# A minibinder on the helical surface of ZapA

The binder covered a largely helical surface of the cell division protein ZapA from an Alphaproteobacteria bacterium. Phenylalanine, valine and leucine side chains formed a hydrophobic patch there, with an arginine on one border and acidic residues on another.

Target sequence: MGQVSVPVNGRSYAITCDDGQETRIRRLAQYVDAKVAGFVGSVGQVGEARLLLLAALVIADELSDANDALERERGRAENPSNGKGETAGQVAPIAARLQTP

Starting design, 81 residues: SESMKETALRLAKKGSPVAKVLFDVFREAAPKGVDPLIYLAEEKENFYKKEVIEALKKILDDPRVSDEQKEKIRKAIEKAQ

Predicted structure:
Amino acid sequence: MGQVSVPVNGRSYAITCDDGQETRIRRLAQYVDAKVAGFVGSVGQVGEARLLLLAALVIADELSDANDALERERGRAENPSNGKGETAGQVAPIAARLQTP
Amino acid sequence: SESMKETALRLAKKGSPVAKVLFDVFREAAPKGVDPLIYLAEEKENFYKKEVIEALKKILDDPRVSDEQKEKIRKAIEKAQ
Repeated sequence: MGQVSVPVNGRSYAITCDDGQETRIRRLAQYVDAKVAGFVGSVGQVGEARLLLLAALVIADELSDANDALERERGRAENPSNGKGETAGQVAPIAARLQTP
Repeated sequence: SESMKETALRLAKKGSPVAKVLFDVFREAAPKGVDPLIYLAEEKENFYKKEVIEALKKILDDPRVSDEQKEKIRKAIEKAQ
């Protein structure tokens, strides 16, 4: 059983974790801390719980966008013709009405 | 790292409602939140420009905000409209 101390907004939080998870938890906490630091730089110390909630909302919004983007990619991969916009039989070259070269 | 005002603008450009939560924090943090709100009001592609202007108008009634900052706010509202 491991324990990691992670700083967020200058306060250390002790987290008990499985052995070998310390580096991952520390890296994730650094990402959260970067969000909070940006807020504090702009508006000051507006309350620790509030700062963490704001960081969580921004991260959740980023996750929602990433999930939406992944779903669009999955939909295109499952139906490539739908994602390409081509119709059956359209791979033949369209006879060029020559655009001025 | 990205500043809170830059984060708020990025969210506002894509129409995220989280942007409006950040605007409320800037308003409540007056006088510190004044310059971030002015920054947001001056950006042309802000989906929530009306809400930023409303937040700035509320700050004009805030006694914590200096006369110099209120003048900056009035100019920003005038320019944005």

All structures and binding effects described here were computed, so however believable, they remain unmeasured predictions. Each variant was made from the best design so far and compared with it.

## Around target Ser42 and Val43

The first variant changed binder proline 36 to serine, in the third helix, where the proline had no stable target contact. The mutation was predicted to be tolerated, without benefit, and was not kept. The serine only grazed target Ser42.

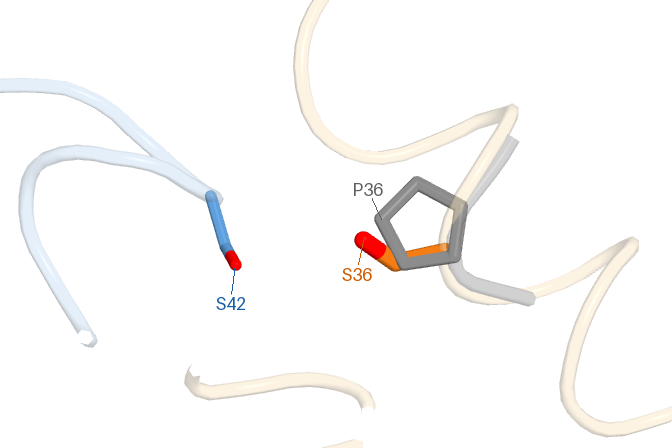
Proline 36 to serine beside target Ser42, with the old side chain in gray, the new one in orange and target residues in blue. Dashes in these pictures mark polar contacts in a single prediction; a bond that most other predictions lack is treated as absent in the text.

In the binder's second helix, phenylalanine 26 to methionine replaced a ring that rested on target Val43. Predicted affinity was higher, and this became the best design so far. Met26 kept the contact, while binder Leu22 gained one with target Leu54. A flexible chain may have let the helix settle more closely than the rigid ring had.

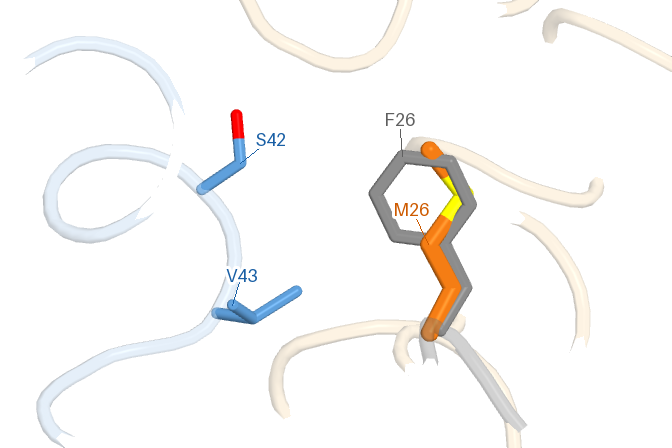
Phenylalanine 26 to methionine, near target Ser42 and Val43.

Valine 25 to alanine was then paired with methionine 26 to arginine. Both original binder residues touched target Val43, and Val25 also reached target Leu54. The calculation strongly disfavored the pair and could not place the binder reliably. Shrinking one hydrophobic side chain and charging its neighbor probably undermined the nonpolar contact, though their shares could not be separated.

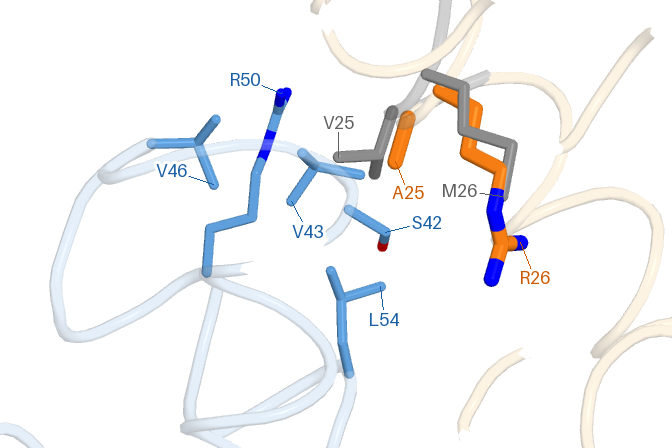
Valine 25 to alanine and methionine 26 to arginine, with target Val43, Arg50 and Leu54.

The next variant combined methionine 4 to phenylalanine, lysine 32 to glutamate, glutamate 43 to aspartate and alanine 76 to valine. Binder Met4, in the first helix, lay against target Phe39, Ser42 and Val43, and binder Lys32 against target Val43; the other two had no lasting contact. It was predicted to bind far more weakly. The contacts stayed the same and offered no explanation, although a rigid ring might have fitted poorly at position 4.

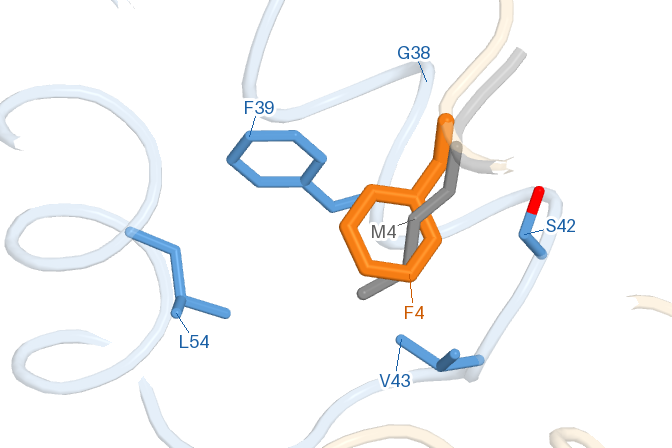
Methionine 4 to phenylalanine, among target Phe39, Ser42, Val43 and Leu54.

## The patch around target Leu54 and Arg50

Arginine 10 to lysine, leucine 11 to methionine, leucine 22 to phenylalanine and glutamate 28 to arginine came together. Binder Arg10 formed a salt bridge with target Glu62 but sat near target Lys35, and binder Leu11 brushed target Val58 and Asp61. Binder Leu22 touched target Leu54, while binder Glu28 paired with target Arg50.

Predicted affinity was lower. Met11 pressed more fully against its neighbors and Phe22 spread across target Phe39, Leu54 and Val58, but Lys10 lost contact and Arg28 faced the like charge of target Arg50. That repulsion may have outweighed the added packing.

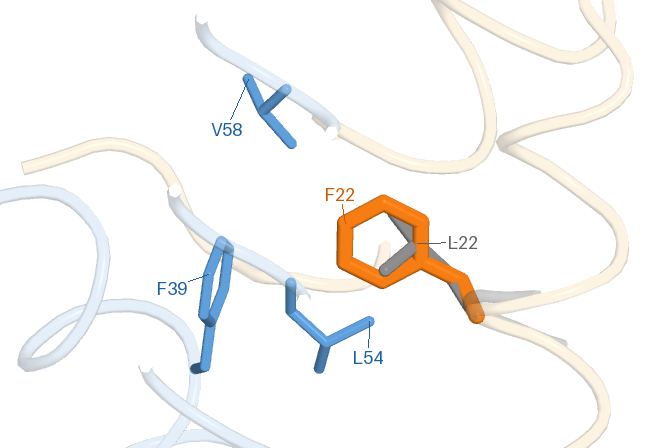
Leucine 22 to phenylalanine, facing target Phe39, Leu54 and Val58.

Alanine 55 to histidine altered a site in the binder's fourth helix with no steady target contact. The calculation was indifferent, and the mutation was left behind. The histidine did not engage the target either.

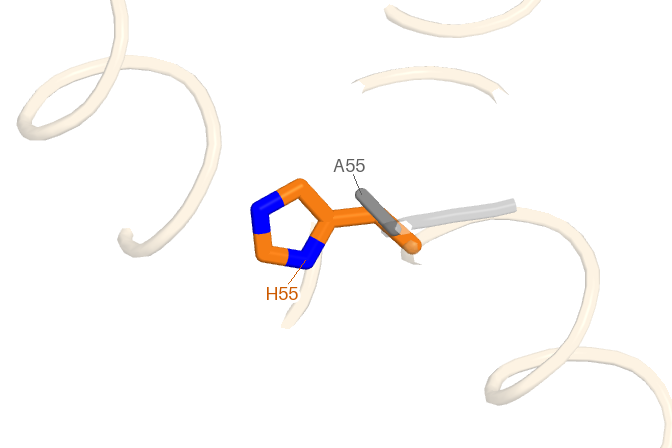
Alanine 55 to histidine, with no target residue near enough to draw.

Threonine 7 to tryptophan accompanied valine 25 to tryptophan. Binder Thr7 had rested on target Val58, and binder Val25 on target Val43 and Leu54. The pair was predicted to be severely damaging, and no dependable binding arrangement emerged. Tryptophan is much larger than either original residue, so one or both rings probably held the helices off the patch.

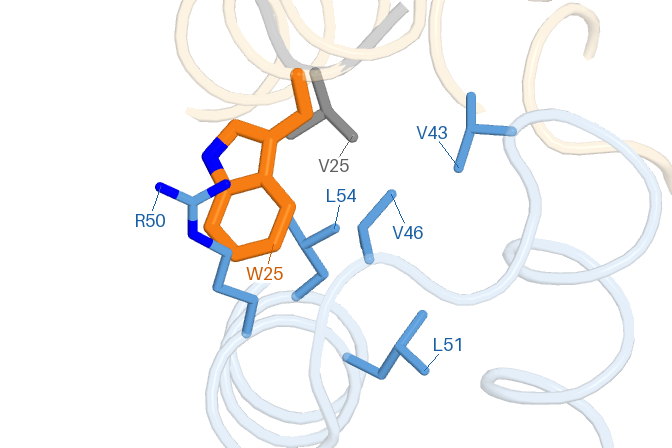
Valine 25 to tryptophan, with target Val43, Val46, Arg50, Leu51 and Leu54.

Glutamate 28 to aspartate shortened the binder's salt-bridge partner for target Arg50. Predicted affinity was about the same, so glutamate stayed. Asp28 still made the bridge, presumably because the long, flexible arginine could meet either acid.

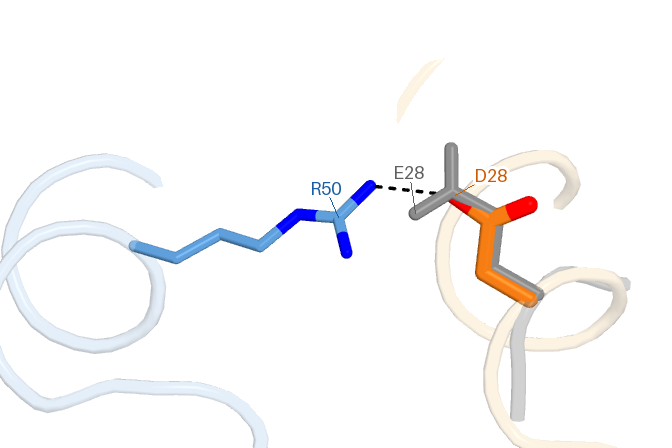
Glutamate 28 to aspartate, opposite target Arg50.

Another variant joined glutamate 28 to tyrosine with lysine 32 to histidine, at the binder's contacts with target Arg50 and Val43, respectively. It was disfavored by the calculation. Tyr28 lay against target Val46 and Arg50 without a salt bridge, and His32 still touched target Val43. The rings may have suited this edge poorly, but neither was tried alone.

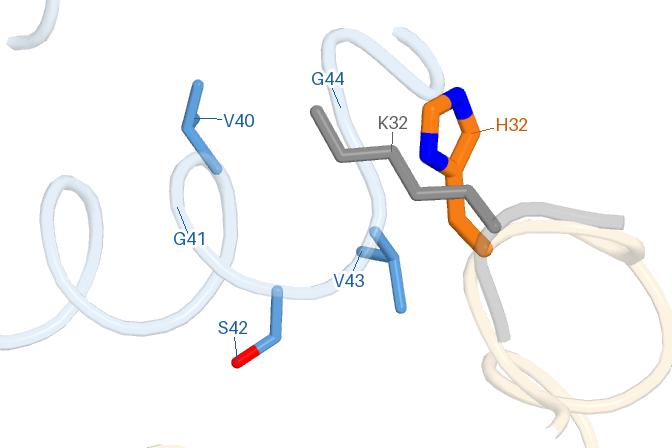
Lysine 32 to histidine, beside the target stretch from Val40 to Gly44.

Valine 25 to glutamate was combined with lysine 32 to glutamate, valine 34 to alanine and isoleucine 77 to leucine. Binder Val25 and Lys32 shared target Val43, with Val25 also on target Leu54; the others made no stable contact. The design was predicted to bind more weakly.

Both new glutamates lost target Val43. Glu25 took over target Arg50 from binder Glu28, and binder Leu22 left target Leu54. Although binder Gly33 gained a backbone hydrogen bond to target Ser42, exchanging hydrophobic cover for charge was probably costly.

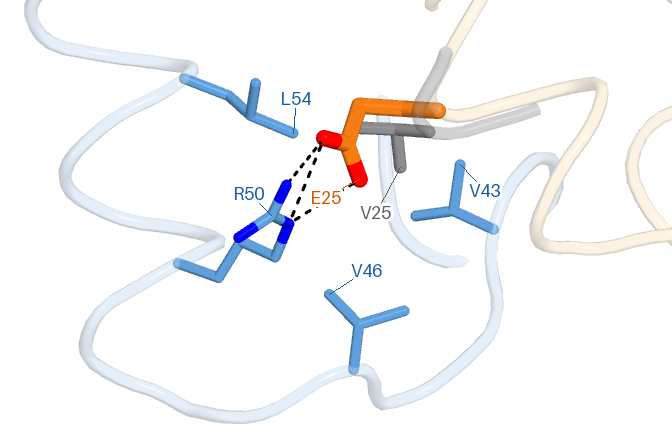
Valine 25 to glutamate, among target Val43, Val46, Arg50 and Leu54.

## Along the binder's first helix

Glutamate 2 to glutamine removed a charge near the binder's amino terminus, where it skimmed target Gly38. The mutation was predicted to be neutral and was not adopted. Gln2 remained just as peripheral, though binder Ser1 now met target Ala34.

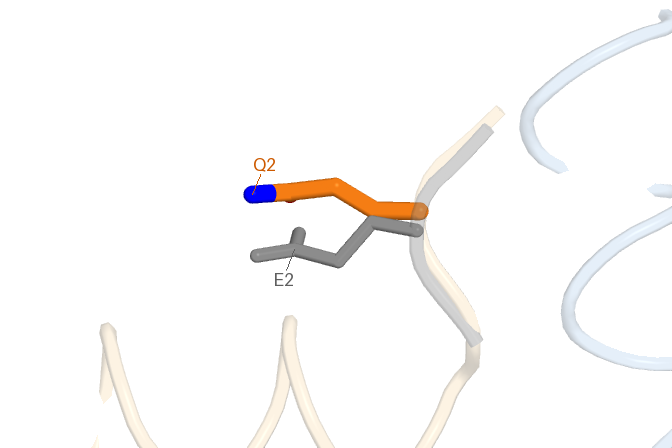
Glutamate 2 to glutamine, with no target residue close enough to show.

Methionine 4 to phenylalanine was next combined with valine 21 to alanine, methionine 26 to tyrosine and lysine 58 to leucine. Binder Met4 touched target Phe39, Ser42 and Val43, binder Met26 shared target Val43, and binder Val21 grazed target Leu54 and Leu57. Binder Lys58 had no steady contact.

Predicted affinity was much lower. The rings kept the methionines' partners, but Ala21 no longer reached target Leu57 and binder Leu22 lost target Leu54. This fitted the idea that a ring at position 26 hindered close seating, without isolating it.

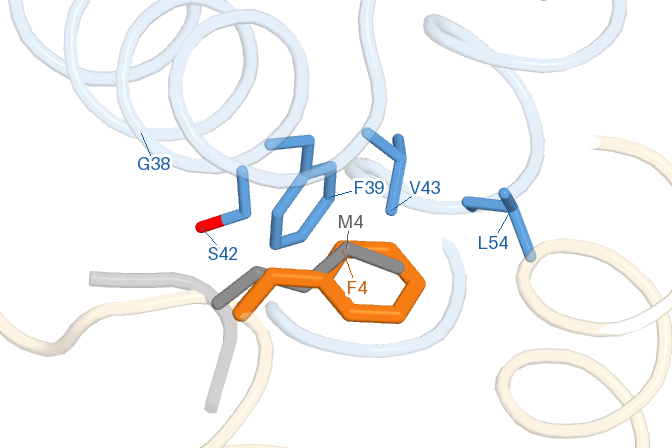
Methionine 4 to phenylalanine, next to target Gly38, Phe39, Ser42 and Val43.

In the loop after the binder's first helix, serine 16 to lysine replaced a hydrogen-bond partner of target Asp61. This was predicted to be damaging. Lys16 formed salt bridges with target Asp61 and Asp65, but binder Lys14 lost its bridge to target Asp61, and binder Val18 lost target Leu57. The new lysine apparently competed with an existing one, whereas the small serine had fitted alongside it.

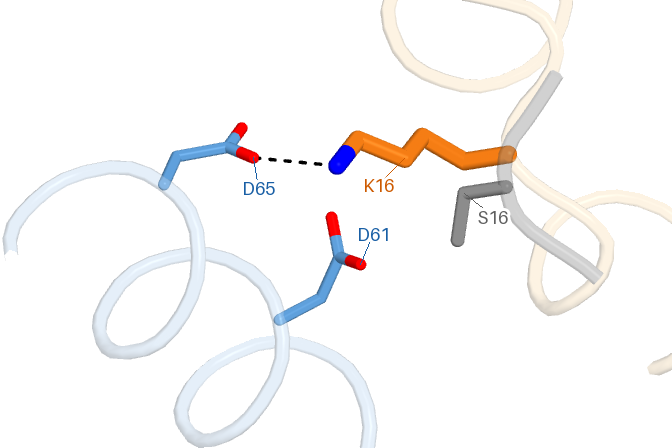
Serine 16 to lysine, facing target Asp61 and Asp65.

A further variant carried glutamate 2 to phenylalanine, arginine 10 to lysine, valine 21 to proline and aspartate 24 to leucine. Binder Glu2 lightly touched target Gly38, binder Arg10 sat by target Lys35 and Glu62, and binder Val21 brushed target Leu54 and Leu57. Binder Asp24 had no stable partner.

The calculation disfavored the combination. Phe2 gained target Tyr31, Ala34 and Lys35, while Lys10 disengaged and Pro21 only grazed target Leu54. Proline lacks the backbone hydrogen that helices use, so it may have distorted the second helix.

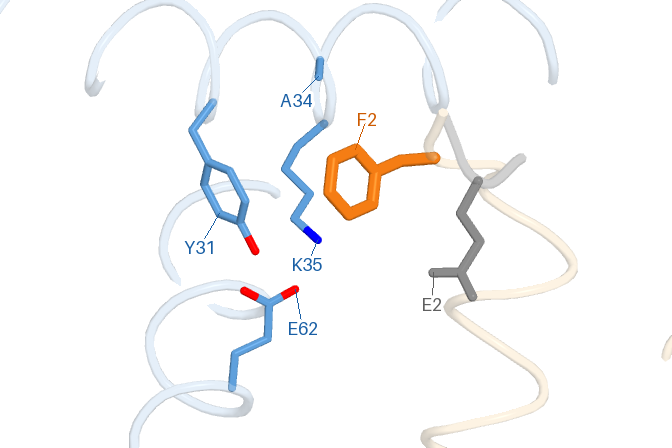
Glutamate 2 to phenylalanine, with target Tyr31, Ala34, Lys35 and Glu62.

## The rim and its neighbors

Lysine 5 to proline was made with glutamate 28 to methionine. Binder Lys5 had skimmed target Ser42, and binder Glu28 had bridged to target Arg50. The variant was predicted to bind more tightly and became the best design so far.

Both new residues touched their partners only lightly, and the salt bridge was gone. Binder Ser1 and Val18 gained target Ala34 and Asp61, respectively, while binder Met4 exchanged packing against target Ser42 for a backbone hydrogen bond. Proline is better accommodated near a helix's start and may have steadied this end, though neither mutation was isolated.

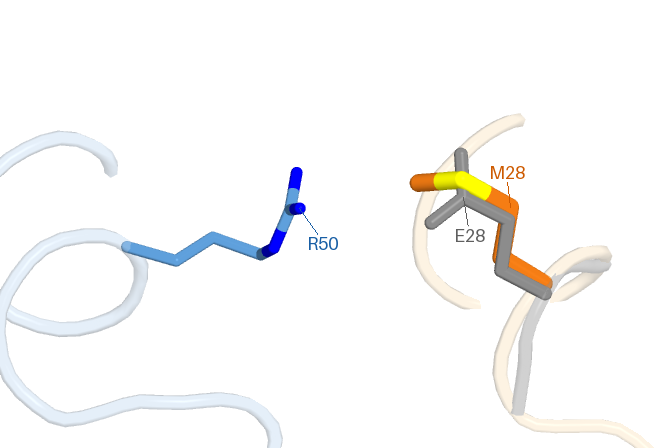
Glutamate 28 to methionine, beside target Arg50.

Isoleucine 59 to leucine changed a residue in the binder's fourth helix that lacked steady target contact. It was predicted to be tolerated but brought no gain, and was dropped. Leu59 likewise stayed clear of the target.

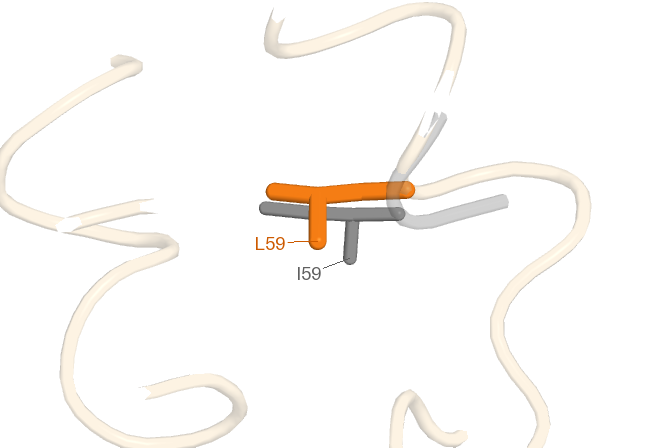
Isoleucine 59 to leucine, too far from the target for any of its residues to appear.

Methionine 4 to isoleucine came with leucine 11 to serine, leucine 22 to glutamine and proline 36 to tyrosine. Binder Met4 engaged target Phe39, Ser42 and Val43, and binder Leu22 met target Leu54. Binder Leu11 brushed target Val58 and Asp61, and binder Pro36 grazed target Ser42.

Predicted affinity fell sharply. Ile4 additionally reached target Leu54 and Tyr36 leaned on target Ser42, but Ser11 lost target Val58 and polar Gln22 now lay against target Leu54. Burying that amide was a plausible cost, as was fitting a branched residue at position 4.

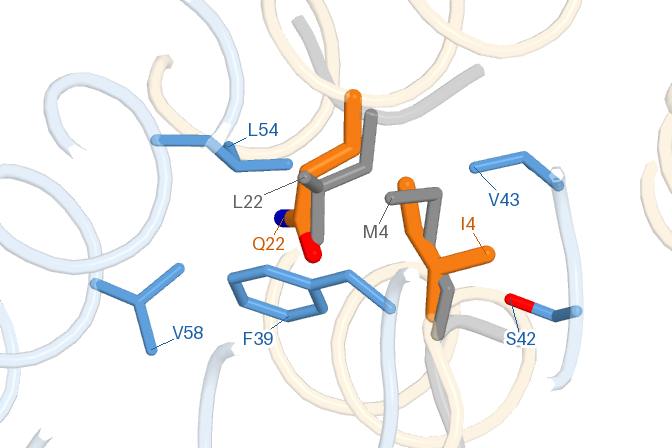
Methionine 4 to isoleucine and leucine 22 to glutamine, with target Phe39, Val43, Leu54 and Val58.

Arginine 10 to lysine was combined with leucine 11 to alanine, methionine 28 to glutamate and lysine 49 to proline. Binder Arg10 lay between attractive target Glu62 and repulsive target Lys35. Binder Leu11 grazed target Val58 and Asp61, binder Met28 grazed target Arg50, and binder Lys49 had no stable contact.

The set was predicted to be advantageous and was kept. Glu28 restored the bridge to target Arg50, Lys10 left both charged neighbors, and Ala11 only brushed target Asp61. Pro49 made no steady contact, and binder Val18 lost target Leu57. The restored bridge may have helped, but no single mutation could be credited.

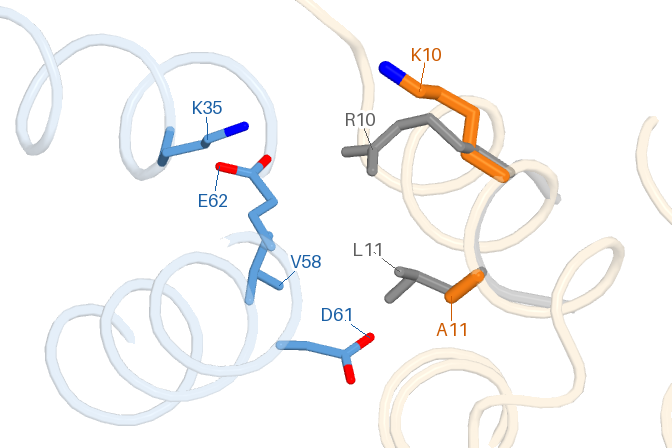
Arginine 10 to lysine and leucine 11 to alanine, near target Lys35, Val58, Asp61 and Glu62.

## The interface as a whole

That variant was the best overall, with a confidently modelled interface and a predicted affinity far above the starting design's. It carried Pro5, Lys10, Ala11, Met26 and Pro49, with position 28 back at glutamate.

Final design: SESMPETALKAAKKGSPVAKVLFDVMREAAPKGVDPLIYLAEEKENFYPKEVIEALKKILDDPRVSDEQKEKIRKAIEKAQ

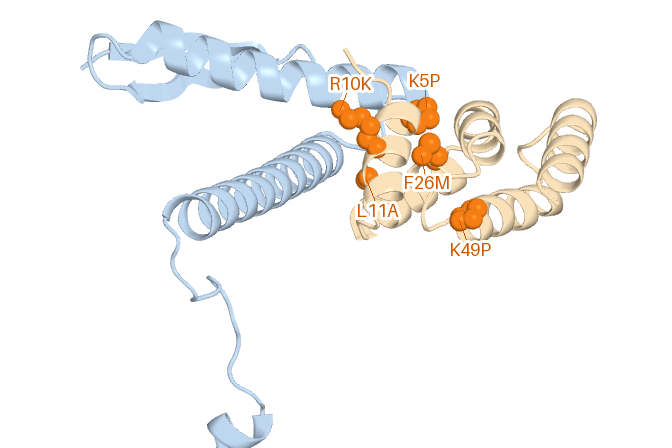
The whole final complex, with the target in pale blue, the binder in pale orange and side chains differing from the start as orange spheres.

The predictions favored moderately sized, mostly nonpolar side chains over the target's hydrophobic patch: binder Met4 on target Phe39 and Val43, Thr7 on target Val58, Val25 on target Leu54, and Met26 and Ala29 on target Val43. Methionine in place of phenylalanine at position 26 was the only gain traced to one mutation. Every variant replacing binder Met4, Leu22, Val25 or Lys32 was disfavored, though always with other mutations present.

At the borders, the predictions favored small binder Ser16 at target Asp61, binder Lys14 at target Asp65, and binder Lys32 along target Ser42 to Gly44. An acid at binder position 28 suited target Arg50 but was not essential. The calculations argued against bulky rings or polar and charged substitutions over the patch, a positive charge facing target Arg50, and a second lysine crowding target Asp61.